# Fitting an antibody Fv to a bacterial NifU domain

A tyrosine on one of the target's strands is the landmark of this site, with a helical phenylalanine and methionine nearby. The target is a bacterial NifU N-terminal domain-containing protein from the NIF system of FeS cluster assembly. All structures and outcomes here are computed, and none has been measured.

Target sequence: MIIDHLEDNQVFESTKLVDHFLNPRNVGIIEGTSYQAIVGDPKCGDYIELYIKIDDEKLTDIKYLVYGCMGAIATSSALTEIAKNKTITEALKITDNDVISFLGGIPEHKKHCSLLGVLALQLALKKYIEVKSNEEGV

Starting Fv: VH: QITLKESGPTLVKPTQTLTLTCTVSGFSLRTYAVHWIRQPPGKALEWLGVIFANDKTHYNAAFMSRLTITKDNSKNQVVLTMNNMDPVDTATYYCARPINNTKDFAYWGQGTLVTVSS VL: DIQMTQSPSSLSASVGDRVTITCKASQDIDYELAWYQQKPGKAPKLLIYDADILHTGVPDRFSGSGYGTDFTFTISSLQPEDIATYFCQQYRYGDLTFGQGTKLEIK

Co-folded model of the target and the binder:
Amino acid sequence: MIIDHLEDNQVFESTKLVDHFLNPRNVGIIEGTSYQAIVGDPKCGDYIELYIKIDDEKLTDIKYLVYGCMGAIATSSALTEIAKNKTITEALKITDNDVISFLGGIPEHKKHCSLLGVLALQLALKKYIEVKSNEEGV
Amino acid sequence: QITLKESGPTLVKPTQTLTLTCTVSGFSLRTYAVHWIRQPPGKALEWLGVIFANDKTHYNAAFMSRLTITKDNSKNQVVLTMNNMDPVDTATYYCARPINNTKDFAYWGQGTLVTVSS
Amino acid sequence: DIQMTQSPSSLSASVGDRVTITCKASQDIDYELAWYQQKPGKAPKLLIYDADILHTGVPDRFSGSGYGTDFTFTISSLQPEDIATYFCQQYRYGDLTFGQGTKLEIK
Repeated sequence: MIIDHLEDNQVFESTKLVDHFLNPRNVGIIEGTSYQAIVGDPKCGDYIELYIKIDDEKLTDIKYLVYGCMGAIATSSALTEIAKNKTITEALKITDNDVISFLGGIPEHKKHCSLLGVLALQLALKKYIEVKSNEEGV
Repeated sequence: QITLKESGPTLVKPTQTLTLTCTVSGFSLRTYAVHWIRQPPGKALEWLGVIFANDKTHYNAAFMSRLTITKDNSKNQVVLTMNNMDPVDTATYYCARPINNTKDFAYWGQGTLVTVSS
Repeated sequence: DIQMTQSPSSLSASVGDRVTITCKASQDIDYELAWYQQKPGKAPKLLIYDADILHTGVPDRFSGSGYGTDFTFTISSLQPEDIATYFCQQYRYGDLTFGQGTKLEIK
């Protein structure tokens, strides 16, 4: 919270949180065959557009565009690093707490704006499962 | 090095359409949103609108009836079109980019003054 | 639209003085506020984002604080190169809005 004292600021921020904000991983879209989910609305606040590519029941690529606060950027980056190369079953189990733990914690006052990524991933995975189910039905 | 540069006419007559081009370098328009912001002489900055990486746009409600923002990703260009210019639209026009698709503007063009007069 | 009201509209101070500028939002904007420096004929320069985080390369004599509607920008020891106009900006809501600016002069 307080910036005018570096020691206080360093106590409440993790280096992973700052790194994933300033150097976000996996930003972009996936062209071609992919599954997409959109959560939020840029007019109303934070917004994420998440893309996944699945080969042999694993997430082989994951990308996103996010518009929002520092926390939204850093948690979306972290989520995609956690989810990359996971199986569908493993990816469905990823929680908000897994993302927070990966980043080394998030200041409490910044948590509420930051946690759209897990929902977006679950929605994109649901679309894959629905498409797969329909292809198996005749 | 991230850069943005505005170009276009500096004098426009009332009722004419303004077209300004923002040429960007050092980042991809497929990844980052670009905003247009103007500043009338001696007055506060006014946010005009944004074009997102996915080509969606959002315009300030006060200008949305006359404002269009488009882009060409391969040419690194973002284009502002503003219809029916009036002397009150005289301002320095900037294109700007936030940090990593936040909405706080870390990178600005130098700006271009557009004067609207007879 | 969210109105951003700055105080004072102008001020003069001596080198070495502590300078404080305030910004009040017409609605709760959490911490989604930035501070800019603008010199005549130049584009704004981002100093602080998320109310209290210094942008890369900004000297640590600049600081910000606040949450909700009331925000403060401080220069702890004024330097000659700090002559400029300073603006706040909210980005909680989609139609982004700026304060009217505070002109800072050195005595």

H: and L: mark the binder's heavy and light chains, each numbered sequentially. Unprefixed residues, such as that tyrosine, Tyr67, are the target's. Each mutant is compared with the parent sequence, meaning the best design so far.

## The edge at Lys43

Should glutamate go in place of H:His58, valine in place of L:Leu54 and isoleucine in place of L:Gly94, predicted recognition is about the same. The glutamate keeps histidine's contact with Lys43 but sits near the like-charged Asp41. The isoleucine settles against Lys43, which glycine only grazes, while L:54 stays off the target. Gains and costs may cancel, and the parent sequence stays.

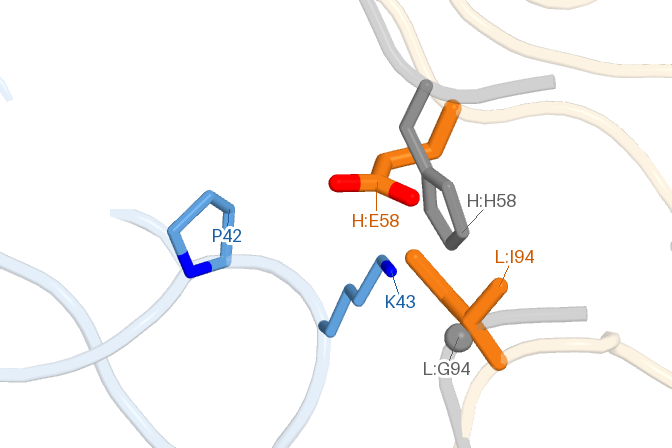
Glutamate at H:58 and isoleucine at L:94 near Pro42 and Lys43, with old side chains gray, new ones orange and target residues blue. Only one of the repeated predictions is pictured each time, with dashes for its possible hydrogen bonds; a bond that most other predictions lack is treated as absent in the text.

## Around Phe21

The mutant with valine in place of H:Thr102, isoleucine in place of L:Tyr49 and phenylalanine in place of L:Asp50 is predicted to reduce affinity sharply. In the parent sequence, the threonine and tyrosine rest on Phe21, while the aspartate skims Met70 and Lys110. The mutant cannot be placed reliably on the target, so its contacts offer no explanation.

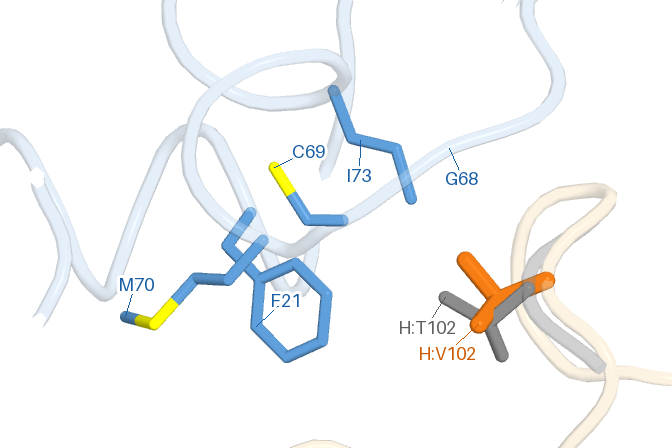
Valine at H:102, shown with Phe21, Met70 and Ile73.

Computed affinity with serine in place of H:Thr102 turns out much higher. This CDR-H3 residue still meets Phe21. Elsewhere, H:Ala33 reaches Tyr67, L:Asp50 reaches Met70 and L:Glu32 escapes the like charge of Asp46, though H:Arg30 loses its salt bridge to Glu31. Dropping threonine's methyl while keeping a hydroxyl may let the loop seat better. Serine is carried forward.

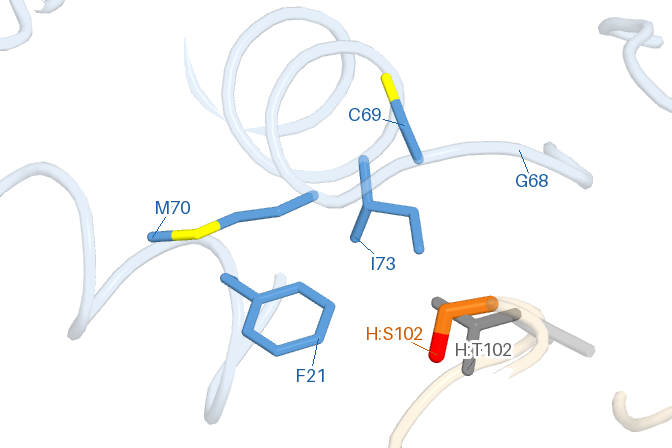
Serine at H:102, shown with Phe21, Met70 and Ile73.

## The CDR-H1 rim

Here is the prediction for leucine in place of H:Arg30: binding is down. Both side chains only brush Leu65, and the arginine's salt bridge is already gone. L:Glu32 gains contact with Cys69, but the contacts don't explain the loss.

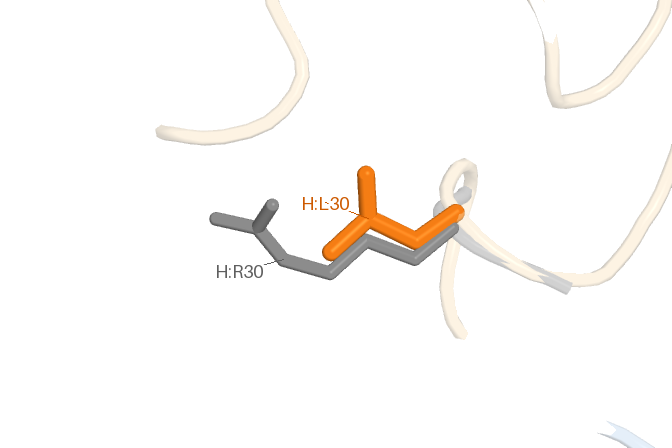
Leucine at H:30, with no target residue close enough to draw.

## CDR-H3 and its light-chain neighbors

The short version for tyrosine in place of H:Lys103 and phenylalanine in place of L:Glu32: much worse predicted binding. Lysine's hydrogen bond to the Gly45 backbone gives way to tyrosine packing against Tyr67 and Gly68. The phenylalanine presses on Cys69 and Cys113, where glutamate makes little contact. The H:Ala33 and L:Asp50 contacts disappear, so the rings may together wedge the interface apart.

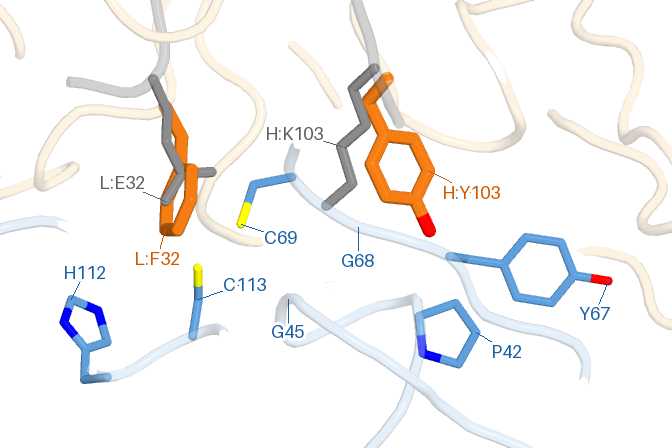
Tyrosine at H:103 and phenylalanine at L:32, with Gly45, Tyr67, Cys69 and Cys113.

With valine in place of H:Ile99 and asparagine in place of L:Asp30, the binder is expected to bind far less tightly. Valine still meets Phe21, but asparagine largely loses aspartate's contact with His112, and L:Asp50 leaves Met70. Both substitutions look conservative, and these small shifts hardly account for so large a drop.

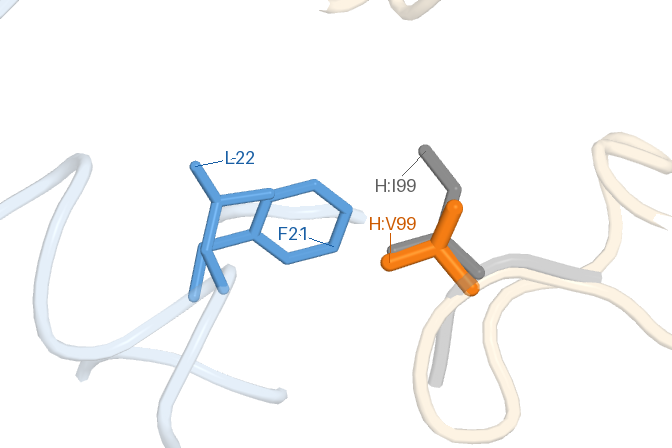
Valine at H:99 beside Phe21 and Leu22.

Should histidine go in place of H:Asn100 and proline in place of L:Asp52, recognition is predicted to deteriorate. Asparagine hydrogen-bonds to the backbones of Phe21 and Leu22. Histidine lies against Leu22 and Pro24 but keeps only the Leu22 bond. Proline also removes a salt bridge to Lys110, so either loss could matter.

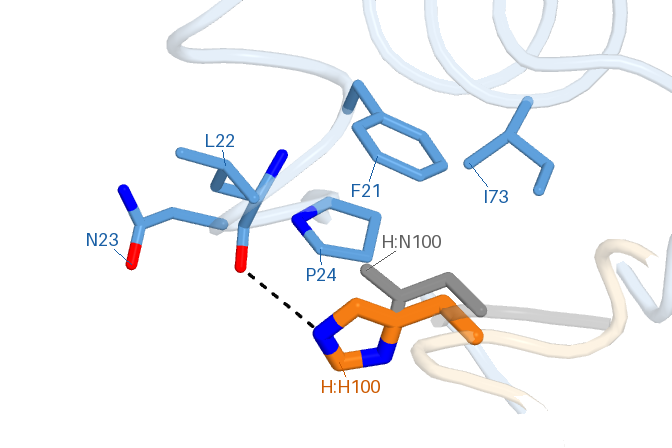
Histidine at H:100 beside Phe21, Leu22 and Pro24.

The mutant with valine in place of H:Ala33, phenylalanine in place of H:Asn100 and aspartate in place of L:Tyr31 is modelled as affinity-reducing. Valine loses alanine's contact with Tyr67, and aspartate exchanges tyrosine's packing on His109, Lys110 and His112 for a Lys110 salt bridge. Phenylalanine touches Pro24, Val27, Val66 and Ile73 but cannot make asparagine's hydrogen bonds. Both H:100 replacements give up bonding to the target backbone, a plausible cost, though neither is tested alone.

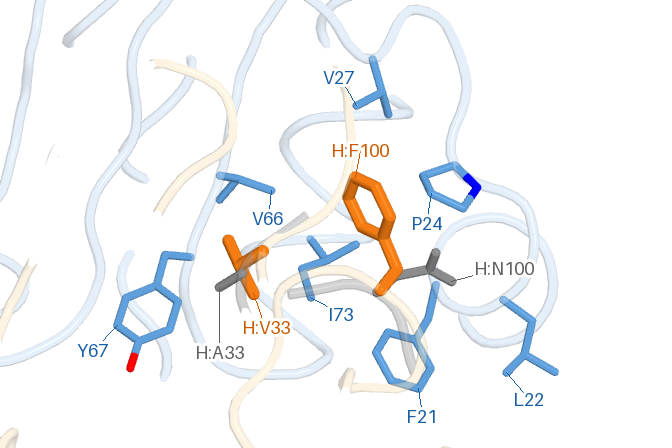
Phenylalanine at H:100 and valine at H:33, with Pro24, Val27, Tyr67 and Ile73.

## The strand face and the helices

Predicted affinity with tryptophan in place of H:Ala53 and arginine in place of H:Asp104 turns out roughly unchanged. Alanine offers a backbone hydrogen bond to Tyr67, whereas tryptophan spreads across Tyr47, Glu49, Leu65, Val66 and Tyr67 and hydrogen-bonds to Glu49. Arginine, like aspartate, only skirts the target. Its reversed charge, or the lost contacts of H:Ala33 with Tyr67 and H:Thr31 with Val27, might offset the added packing.

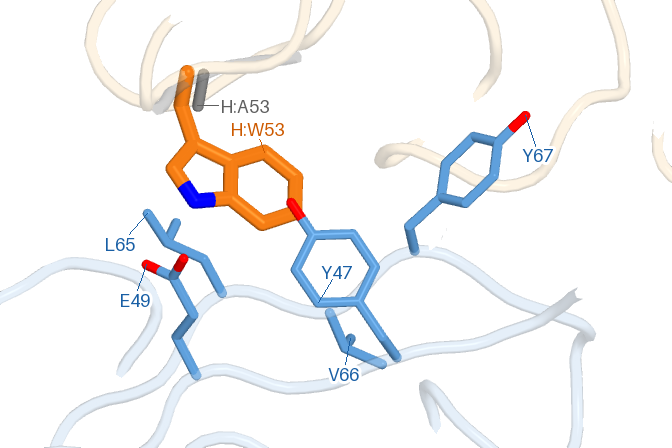
Tryptophan at H:53 with Tyr47, Glu49, Leu65 and Tyr67.

Here is the call for phenylalanine in place of L:Ile53: predicted binding is flat. The ring keeps the Met70 contact and adds Val18 and Lys110, so there seems to be room here but little reward. The parent sequence still carries only the serine substitution.

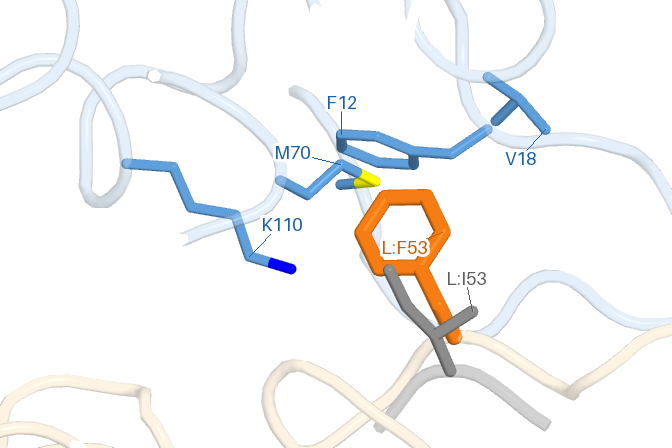
Phenylalanine at L:53 with Val18, Met70 and Lys110.

The short version for tryptophan in place of H:Ala53, aspartate in place of L:Tyr31 and phenylalanine in place of L:Ile53: better predicted binding. Tryptophan again covers the strands, and phenylalanine spans Val18 and Met70. Where tyrosine only packs, aspartate hydrogen-bonds to His109 and pairs with Lys110. The Fv shifts, bringing H:Lys103 onto Tyr67 and Gly68 and L:Tyr49 onto Met70, while H:Ala33 and H:Asn101 leave Tyr67. No single substitution can take the credit, and all three are carried forward.

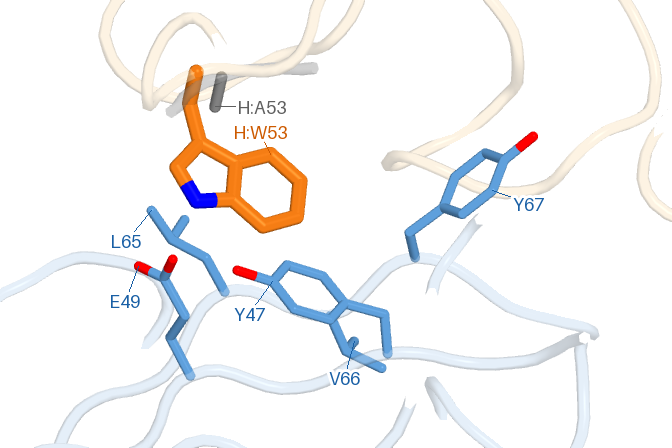
Tryptophan at H:53 beside Tyr47, Glu49, Leu65, Val66 and Tyr67.

With glutamate in place of H:Trp53 and isoleucine in place of both L:Asp50 and L:Leu54, the binder is expected to bind far less tightly. Glutamate holds only Tyr67, abandoning the rest of the strand face. L:Ile50 keeps Met70 but forfeits the Lys110 salt bridge, L:54 remains out of contact, and the Fv moves. Lost ring packing and lost charge pairing are both plausible causes.

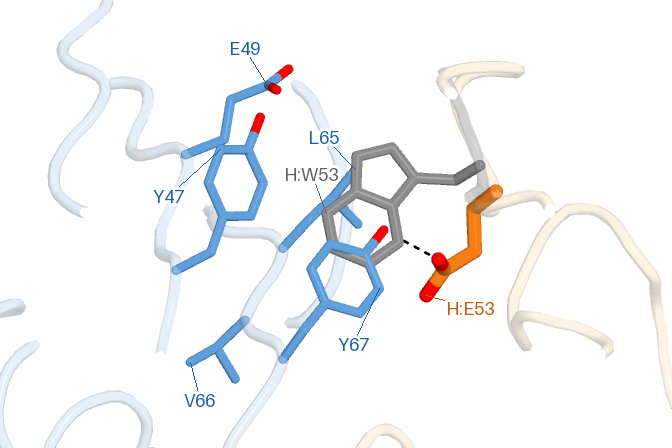
Glutamate at H:53 with Tyr47, Glu49, Leu65 and Tyr67.

## Beside Cys69

Should leucine go in place of L:Glu32 and isoleucine in place of L:Leu54, modelled recognition continues about as before. Leucine keeps the Cys69 contact and adds His112, while L:54 again has no lasting contact. L:Asp31 switches its hydrogen bond from His109 to His112, and L:Asp50 loses its salt bridge, suggesting an even trade overall.

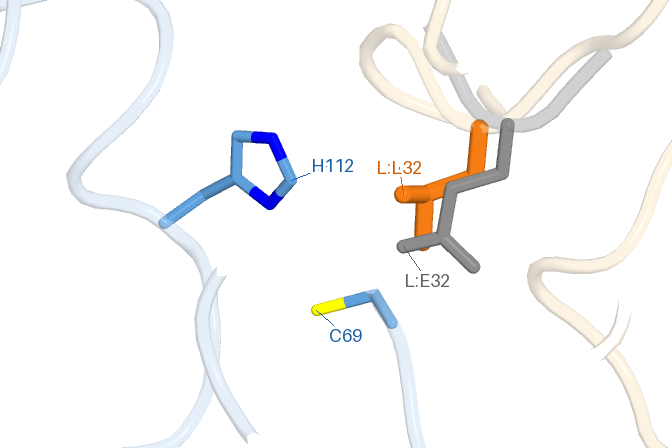
Leucine at L:32 with Cys69 and His112.

Glutamine in place of L:Glu32 is predicted to be affinity-neutral. It also touches Cys69 and His112, with the same hydrogen-bond switch, while L:Asp50 lets go of Met70 and Lys110. A charge at L:32 appears dispensable, but neither mutant replaces the parent sequence.

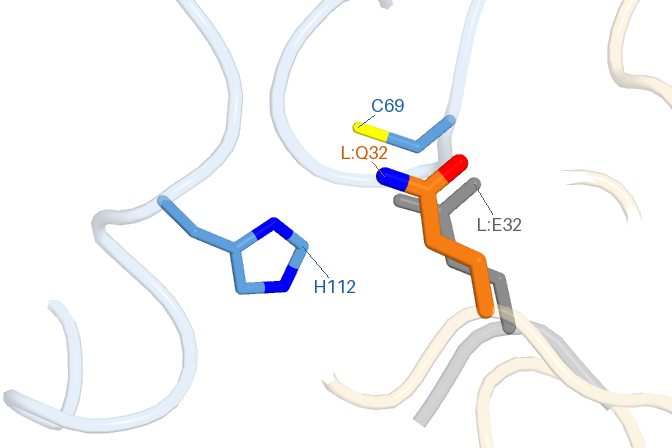
Glutamine at L:32 with Cys69 and His112.

## Around Tyr47 and Tyr67

Computed affinity with isoleucine in place of H:Phe52 and tyrosine in place of H:Asn54 turns out lower. Isoleucine retains Tyr67 but loses Pro42. Asparagine's hydrogen bonds to Tyr47 and Glu49 give way to packing on Glu49 and a bond to Tyr51. The original ring and compact amide probably fit this surface better as a pair.

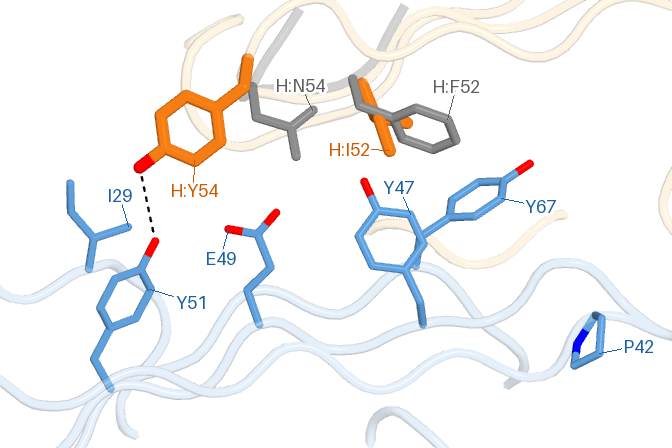
Isoleucine at H:52 and tyrosine at H:54, with Pro42, Tyr47, Glu49, Tyr51 and Tyr67.

Here is the prediction for valine in place of H:Ala33 and isoleucine in place of H:Asp104: binding is up. Valine reaches Tyr67, which alanine no longer touches. It misses that ring in the earlier mutant carrying H:Phe100, so its fit seems to depend on its surroundings. Isoleucine, like aspartate, only grazes Phe21, though removing the charge could contribute. Both substitutions are kept.

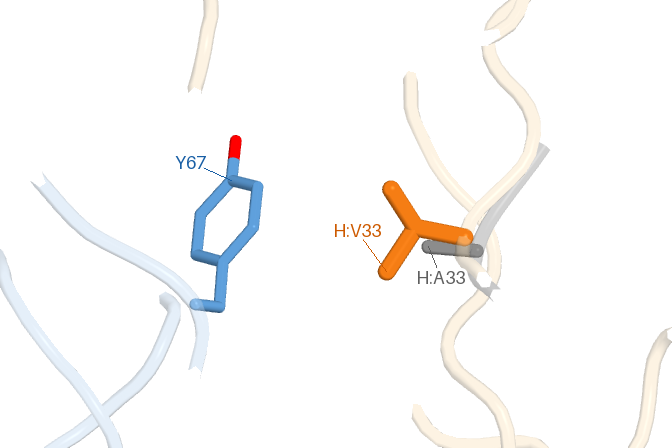
Valine at H:33 beside Tyr67.

## The whole interface

That mutant is the best overall, and is predicted to bind far better than the start. It carries H:Val33, H:Trp53, H:Ser102, H:Ile104, L:Asp31 and L:Phe53.

Final Fv: VH: QITLKESGPTLVKPTQTLTLTCTVSGFSLRTYVVHWIRQPPGKALEWLGVIFWNDKTHYNAAFMSRLTITKDNSKNQVVLTMNNMDPVDTATYYCARPINNSKIFAYWGQGTLVTVSS VL: DIQMTQSPSSLSASVGDRVTITCKASQDIDDELAWYQQKPGKAPKLLIYDADFLHTGVPDRFSGSGYGTDFTFTISSLQPEDIATYFCQQYRYGDLTFGQGTKLEIK

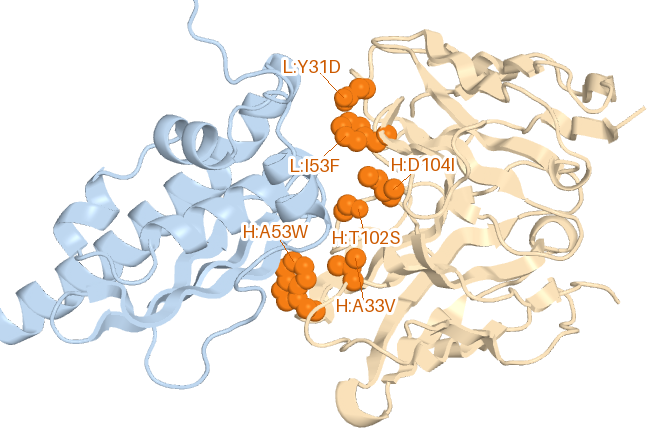
The final complex, with the target pale blue, the binder pale orange and side chains that differ from the start as orange spheres.

On the strand face around Tyr67, the predictions favor aromatic cover from H:52 and H:53, a small hydrophobic side chain at H:33, and an amide at H:54 for Tyr47 and Glu49. Around Phe21, they favor isoleucine at H:99, backbone-bonding asparagine at H:100 and especially a small serine at H:102, the only gain traced to a single substitution. On the light chain, they favor rings at L:49 and L:53 against Met70, and acids at L:31 and L:50 facing Lys110.

The predictions argue against leucine at H:30. With less certainty, since these changes come in groups, they also argue against rings at H:100 or H:103, beta-branching at H:102, an acid at H:53 and removing Lys110's salt-bridge partners.